# Swapping side chains on a minibinder for YopX

The target is the bacterial protein YopX.

Target sequence: MMKIRKGTYTVYKGIEMVITEYYGHGILNPEIENHREISYSKELGKLKGFELDNNSDRFFKDIRVDKLNNAYRVDTKGIYKGDEFLLWGYNEKRDVIGLITYNEEIAKKYDFIKLSDSYIKEVSPSEIEKIWEERTKSEFDLPLPEEIKEKKIIYQKEE

Starting binder: SKQEVKEKVFEILEKNNRELISEESLEFLESALSKFVKSDEDFEQMYFLKKAKLILSQIKRKFKEAITQESLKEIMDALNAIIEKLGVKLGDEV

Co-folded model of the target and the binder:
């Protein structure tokens, strides 16, 4: 099973956790701007201060950003027809990868379909030459850990 | 139908303490569900369903008395059933 990651992460108490993409920072409360939600799979065991969400089987915690020691962005990219694209996801039932772009010129060049906020092209995994994760600075003023910084090759078509 | 799912979500909220939820939060939820209803693309539908689930979870945590765990589970079960049928795995885990 191919796992395509896209999101913001932190290593907290030795576990790589997801920093929830916070929808509309000011929609709920200005005080929320200094807090974020972090979460990890319940299979890793309960940590103090986390609460189980039975709908997702994840432990969640609301935490002040200044209590985090690091944060980083993970994006998954691939090579399609010799060019680099962001990967949005994988559809297991139709066995297609979703390439996404926000660039109209690139979307036109490769015949992407226009969506509400983006452009997508569904391609067979066999059309992707290489897949890797890129790790970059997040939107927070927090360091990217050195051991996380290197690209992680997920797949590379040989020969 | 997708429109019926959207209507069910708000119907369940009306049976709870909806007035405790900020109007801004309800507008974001309505927007996400509306975009889900309007979309014909599996990846886009999944994206907005996950957004709706995220907003609902934040509503429950922020406005704890606005909806019971039972009602929230009923909503989440309905959304998760559609998510299972779509079969899309997005990069976002929450």
């Amino acid at each position: 099973m191919m796992k395509i990651r896209k999101g913001t992460y932190t290593v907290y108490k030795g576990i790589e956790m997801v920093i929830t993409e916070y929808y509309g920072h000011g929609i709920l409360n200005p005080e929320i701007e200094n807090h974020r939600e972090i979460s990890y799979s319940k299979e890793l065991g309960k940590l103090k201060g986390f609460e189980l969400d039975n709908n997702s089987d994840r432990f969640f915690k609301d935490i002040r950003v200044d209590k985090l020691n690091n944060a980083y962005r993970v994006d998954t990219k691939g090579i399609y027809k010799g060019d680099e694209f962001l990967l949005w996801g994988y559809n297991e039932k139709r066995d297609v990868i979703g390439l996404i772009t926000y660039n109209e010129e690139i979307a036109k060049k490769y015949d992407f379909i226009k969506l509400s906020d983006s452009y997508i092209k569904e391609v067979s995994p066999s059309e992707i030459e290489k897949i890797w994760e890129e790790r970059t600075k997040s939107e927070f003023d927090l360091p990217l850990p050195e051991e996380i910084k290197e690209k992680k090759i997920i797949y590379q078509k040989e020969e | 139908s997708k429109q019926e799912v959207k209507e069910k979500v708000f119907e369940i909220l009306e049976k709870n303490n909806r007035e405790l939820i900020s109007e801004e939060s309800l507008e974001f939820l309505e927007s996400a569900l509306s975009k889900f209803v309007k979309s014909d693309e599996d990846f886009e539908q999944m994206y907005f369903l996950k957004k709706a689930k995220l907003i609902l979870s934040q509503i429950k945590r922020k406005f704890k008395e606005a909806i019971t765990q039972e009602s929230l589970k009923e909503i989440m079960d309905a959304l998760n059933a559609i998510i299972e049928k779509l079969g899309v795995k997005l990069g976002d885990e929450v």

Every structure and outcome here is computed rather than measured, with each swap's effect inferred from how a model rates the predicted interface.

## Step 1: F43->R + Y47->R + F48->K

What happens when three aromatics on binder helix 3 become positively charged?

Prediction: The design ranks far lower than the start, which remains the incumbent. The model cannot place it reliably. Binder F43 originally nestles among target W88, G98, I120 and their neighbours, and Y47 also meets target W88. This largely nonpolar patch probably suits rings better than charges.

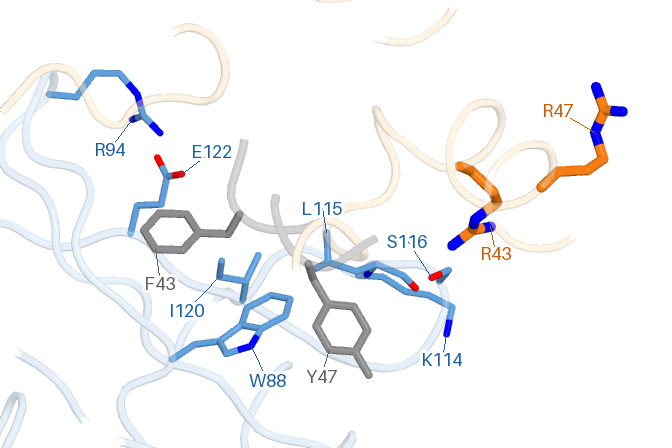
F43->R and Y47->R overlaid on the earlier pose near target W88, L115 and I120, with old side chains gray, new ones orange and target residues blue. Dashes in these pictures mark polar contacts in a single prediction; only those that persist from model to model count as bonds in the text.

## Step 2: F28->Y + F43->V + F48->L

How does replacing three phenylalanines on helices 2 and 3 play out?

Prediction: The modelled interface deteriorates. The binder shifts, and its residue 28 trades target I27 for Y23. Binder V43 keeps target W88, I120 and E122 but loses G89 through N91 and G98, suggesting that valine underfills the site.

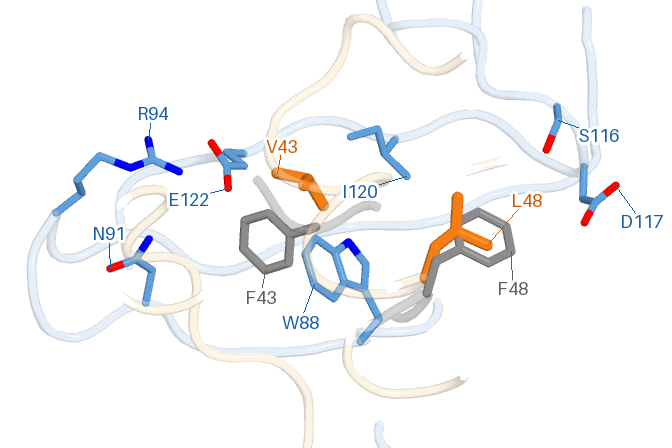
F43->V and F48->L near target W88, S116 and I120.

## Step 3: F43->L + L90->Y + D92->E

What about leucine at binder position 43, with two swaps in the tail?

Prediction: This variant comes out behind. Binder L43 reaches only target I120 and E122, while residue 90 leaves target W88 for R94 as the pose moves. Leucine may lack the ring's broad surface, though the tail could also be responsible.

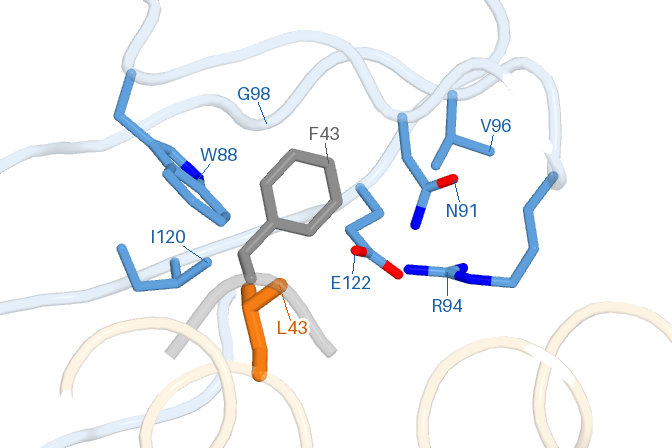
F43->L among target W88, I120 and E122.

## Step 4: S25->P + E44->R + E93->D

What comes of a proline in helix 2, a charge reversal in helix 3 and a shorter tail acid?

Prediction: The modelled interface improves, and all three swaps carry forward. Binder P25 rests on target G24, where serine only grazed I27. Binder R44 gives up hydrogen bonds to target S116 but reaches W88, and binder D93 loses target V18. No single swap can take the credit.

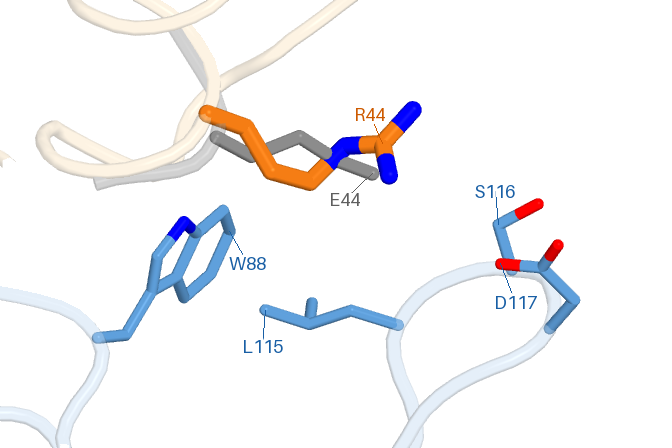
E44->R beside target W88, L115 and S116.

## Step 5: F43->W + K51->F + L72->F

What do bulkier aromatics do on helices 3 and 4?

Prediction: The design falls far behind the incumbent. Binder W43 leaves the phenylalanine's site for target K6, binder F51 loses target Y23, and binder F72 leans on target N55. Tryptophan may simply be too large for the original site.

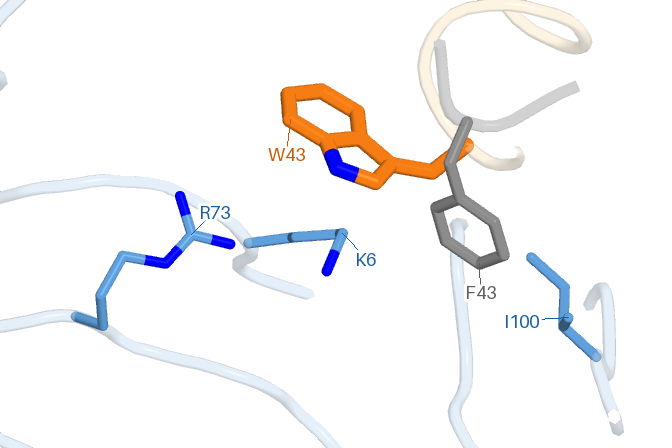
F43->W near target K6, R73 and I100, with the old binder overlaid on the new pose.

## Step 6: E41->H + R44->E

How does histidine just before helix 3 fare, alongside a return to E44?

Prediction: It ranks higher and becomes the incumbent. Binder E41 sat near target E122, a like charge; H41 hydrogen-bonds to it and adds contact with I120. Binder E44 regains its hydrogen bonds to target S116. Relieved repulsion and restored bonding may both contribute.

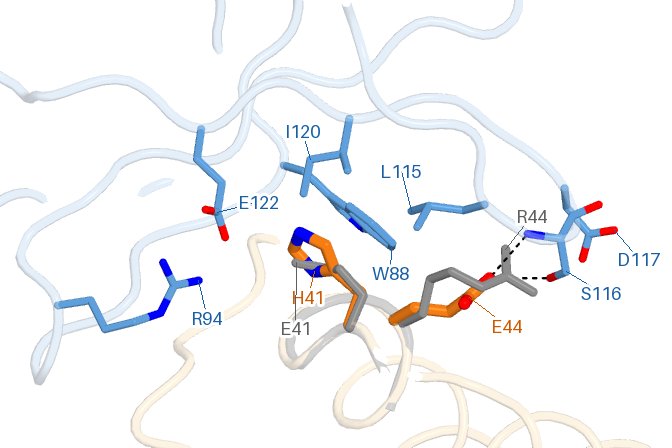
E41->H and R44->E near target L115, S116, I120 and E122.

## Step 7: K62->R + Q69->E + D93->E

What follows from two charge-preserving swaps and a new acid on helix 4?

Prediction: The ranking hardly moves, so the incumbent stays. Binder R62 gains a hydrogen bond to target Y23's backbone, while E69 has no lasting partner. In the tail, E93 exchanges target Y9 for a salt bridge with target R58. Gains and losses may cancel.

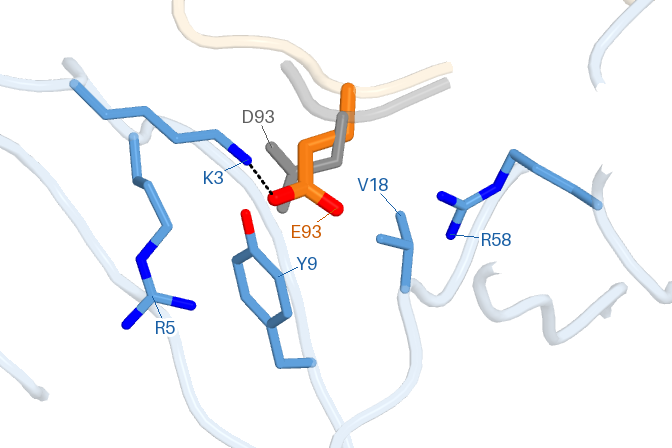
D93->E near target K3, Y9 and R58.

## Step 8: K85->A + D93->E

What if that tail swap accompanies alanine on helix 4?

Prediction: The two designs are about level, and neither swap is kept. Binder residue 85 bonds to target K93 through its own backbone, which alanine preserves. Binder E93 retains the salt bridge to target K3 but loses Y9 and V18.

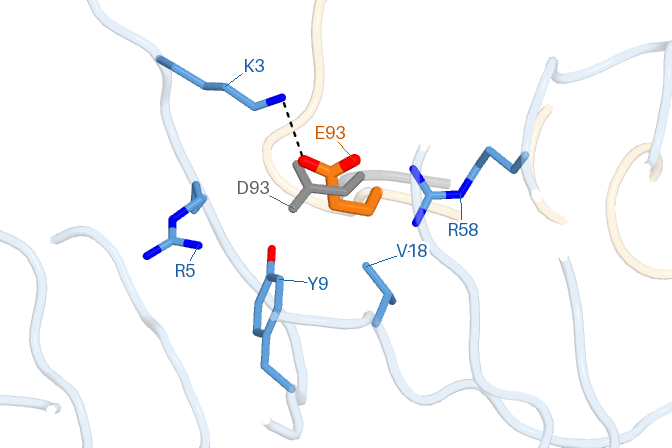
D93->E beside target K3, Y9 and V18.

## Step 9: R61->H + F63->Y + G91->I

How do two swaps around the end of helix 3 combine with isoleucine in the tail?

Prediction: The modelled interface deteriorates sharply. Binder H61 makes a hydrogen bond to target E37 in place of arginine's salt bridge. Binder I91 contacts target I4, R5 and K6 but loses glycine's backbone bonds to K6 and W88. Either loss could matter; binder Y63 has no stable contact.

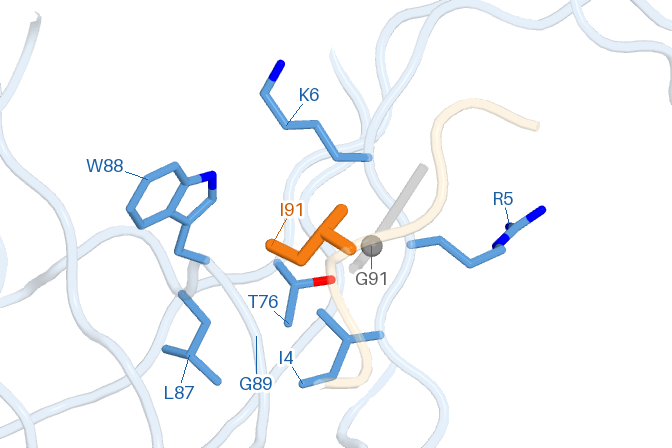
G91->I near target I4, R5, K6 and W88.

## Step 10: M76->F + G91->P

And proline at that tail position, with phenylalanine on helix 4?

Prediction: Binding is less likely, by the model. Binder F76 still meets target N55, but binder P91 loses both backbone bonds to target K6 and W88. Since isoleucine loses them too, glycine's small size and flexibility may be what allows this pairing.

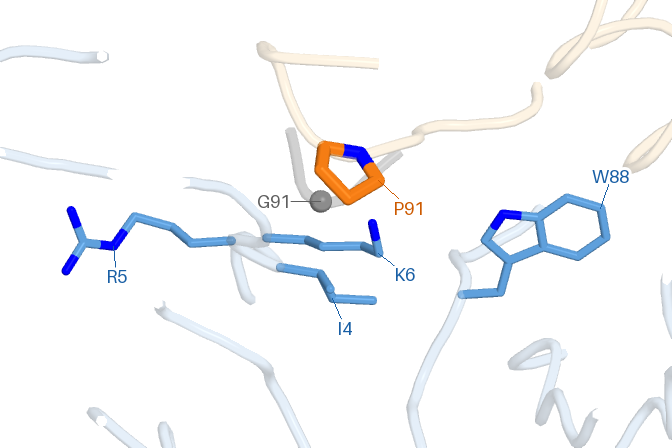
G91->P near target I4, R5, K6 and W88.

## Step 11: Q58->L + L72->T + D93->W

What happens with hydrophobic replacements in helix 3 and the tail, plus threonine on helix 4?

Prediction: The variant ranks far lower. Binder L58 cannot make glutamine's hydrogen bonds to target E37 and the backbone of E21, Y23 and G24. The pose shifts, and binder W93 abandons target K3 and Y9 for the W88 patch, perhaps competing with binder F43. Residue 72 had little contact to lose.

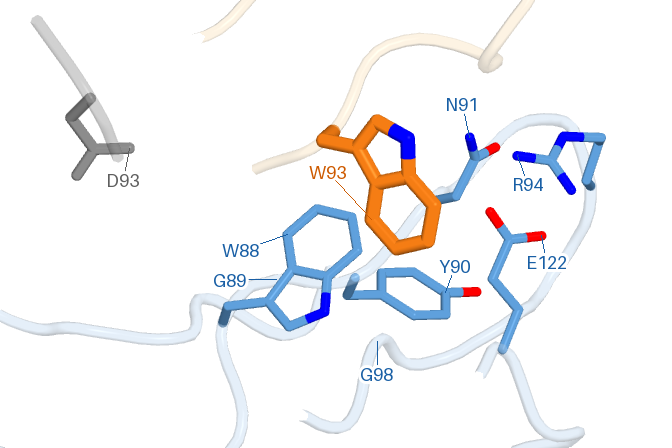
D93->W near target W88, N91 and G98, with the old binder overlaid on the new pose.

## Step 12: E24->N + E84->R + G87->Q

What is the effect of replacing acids on helices 2 and 4 and the glycine after helix 4?

Prediction: The design comes out far behind, with no dependable placement. The incumbent's E24 bonds to the backbone of target I27 and L28, while its E84 and G87 use their backbones to hold target K93 and E92. The contacts cannot tell us which swap is responsible.

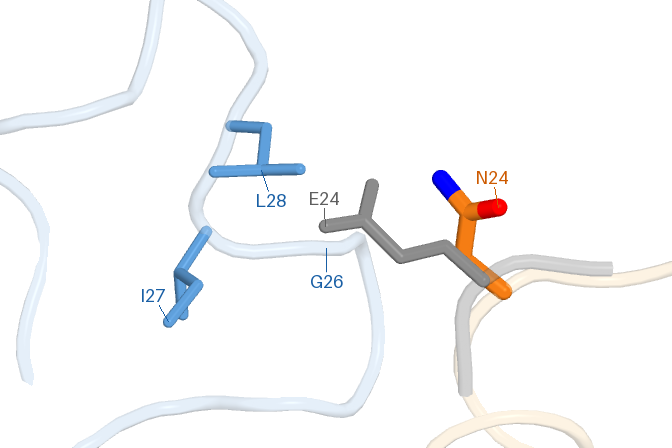
E24->N overlaid on the earlier pose beside target G26, I27 and L28.

## Step 13: Y47->T + V88->W

What if helix 3 loses an aromatic and the tail gains one?

Prediction: The ranking is essentially unchanged, and the incumbent stands. Binder T47 loses target W88. The new tryptophan spreads over target W88 through N91, V96, G98 and E122, where valine met only N91, possibly offsetting that loss.

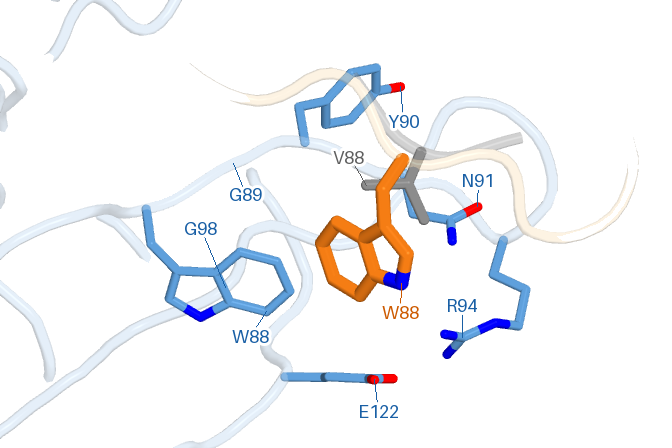
Binder V88->W near target W88, N91 and E122.

## Step 14: K62->R + Q69->E + M76->N

How do two swaps from step 7 behave with asparagine on helix 4?

Prediction: This design comes out ahead, and all three swaps are kept. Binder R62 adds a hydrogen bond to target G24's backbone, binder E69 grazes target N54, and binder N76 touches target N55 as methionine did. Comparison with step 7 hints that a polar residue suits position 76, but residue 93 differs too, and the contacts offer no clear explanation.

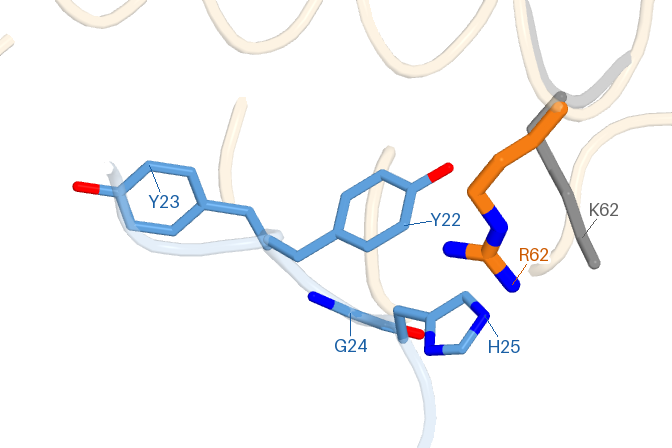
K62->R beside target Y22, Y23, G24 and H25.

## Step 15: D42->E + D93->E

What does lengthening acids in helix 3 and the tail do?

Prediction: The modelled interface holds steady, so the incumbent remains. Binder E42 preserves the hydrogen bond to target N91 and the salt bridge to R94. Binder E93 keeps the salt bridges that D93 now makes with target K6 and R73. Either length appears acceptable.

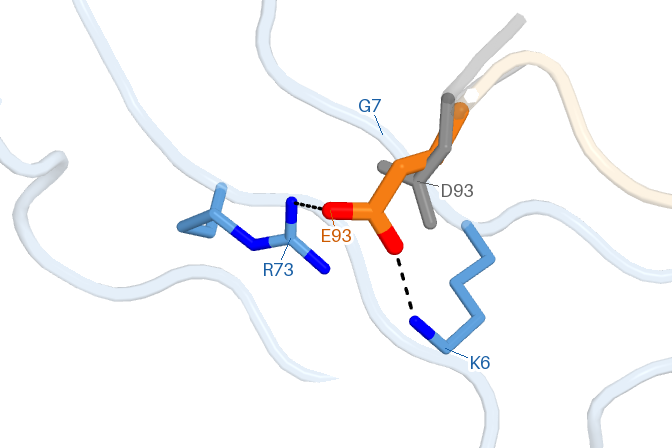
D93->E near target K6, G7 and R73.

## Step 16: F28->Y + D42->E + R61->Q

What if E42 comes with tyrosine on helix 2 and glutamine on helix 3?

Prediction: The variant ranks lower. Binder Y28 moves from target Y23 and G24 to I27. Binder Q61 loses the salt bridge to target E37 and contact with E51 and F60. As E42 keeps its bonds and was tolerated before, the other two swaps are likelier causes.

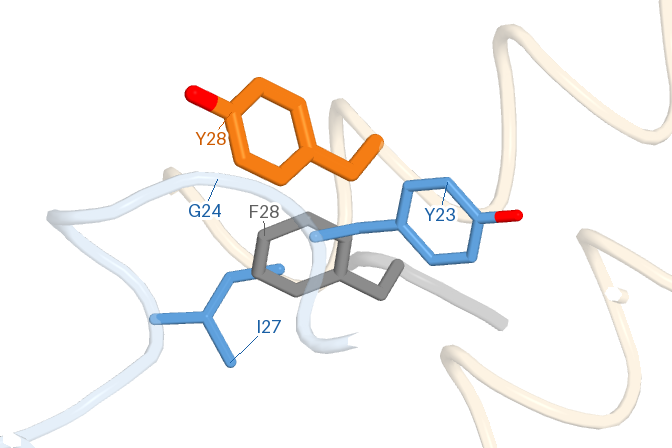
F28->Y near target Y23, G24 and I27.

## Step 17: R61->W + D92->W

How do tryptophans fare in place of charges on helix 3 and the tail?

Prediction: By the model, binding is far less likely, and no trustworthy pose emerges. The swaps remove binder R61, which pairs with target E37, and binder D92, which hydrogen-bonds to target K6 and Y9. Bulky rings probably fit these polar roles poorly.

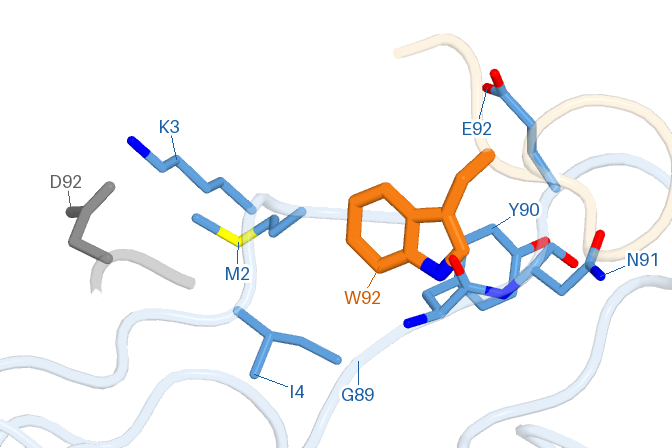
D92->W overlaid on the earlier pose, with target K3, I4, Y90 and N91.

## Step 18: L54->V + I55->A

What results from trimming two hydrophobic side chains on helix 3?

Prediction: It is roughly a tie, and the incumbent is retained. Binder V54 trades target T20 and F60 for Y23, which binder A55 now only brushes. New bonds from binder S57 and R61 to target D53 may compensate.

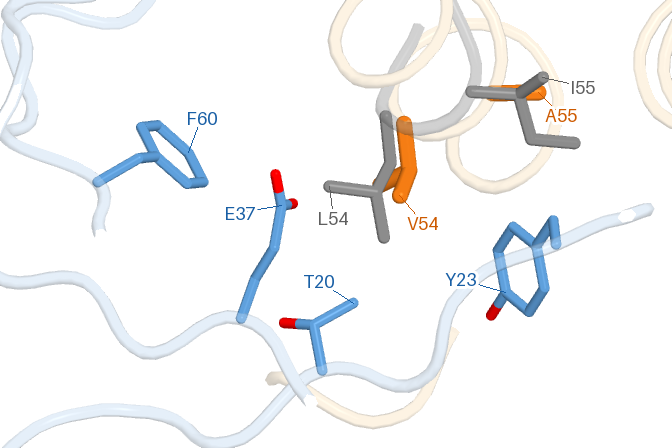
L54->V and I55->A near target T20, Y23 and F60.

## What the predictions favor for YopX

The best design comes from step 14 and ranks far higher than the start. It carries S25->P + E41->H + K62->R + Q69->E + M76->N + E93->D.

Final binder: SKQEVKEKVFEILEKNNRELISEEPLEFLESALSKFVKSDHDFEQMYFLKKAKLILSQIKRRFKEAITEESLKEINDALNAIIEKLGVKLGDDV

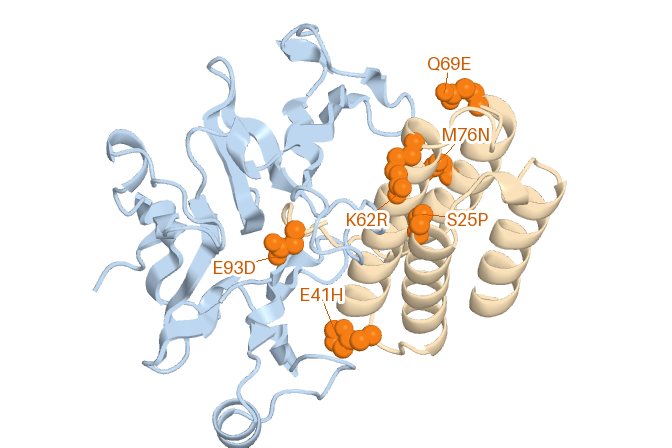
The final complex, with the target pale blue, the binder pale orange and side chains that differ from the start as orange spheres.

Because swaps always came in groups, these preferences are inferences. The predictions favor phenylalanine at binder position 43, against target W88, G98 and I120; every variant with a smaller, larger or charged residue there ranks lower. Around it, they favor histidine at 41 facing target E122, an acid at 42 for target R94, and possibly glutamate at 44 for target S116.

Further along helix 3, the favored binder offers Q58 and R61 to target E37, and R62 to the backbone of target G24. Its P25 and F28 also lie against G24. Its tail pairs with the target's backbone, keeping glycines at 87 and 91 and acids at 92 and 93.

The model tolerates smaller side chains at binder positions 54, 55 and 85. It disfavors designs that replace F43 or R61, put tyrosine at 28, or add bulky hydrophobic residues at 91 through 93.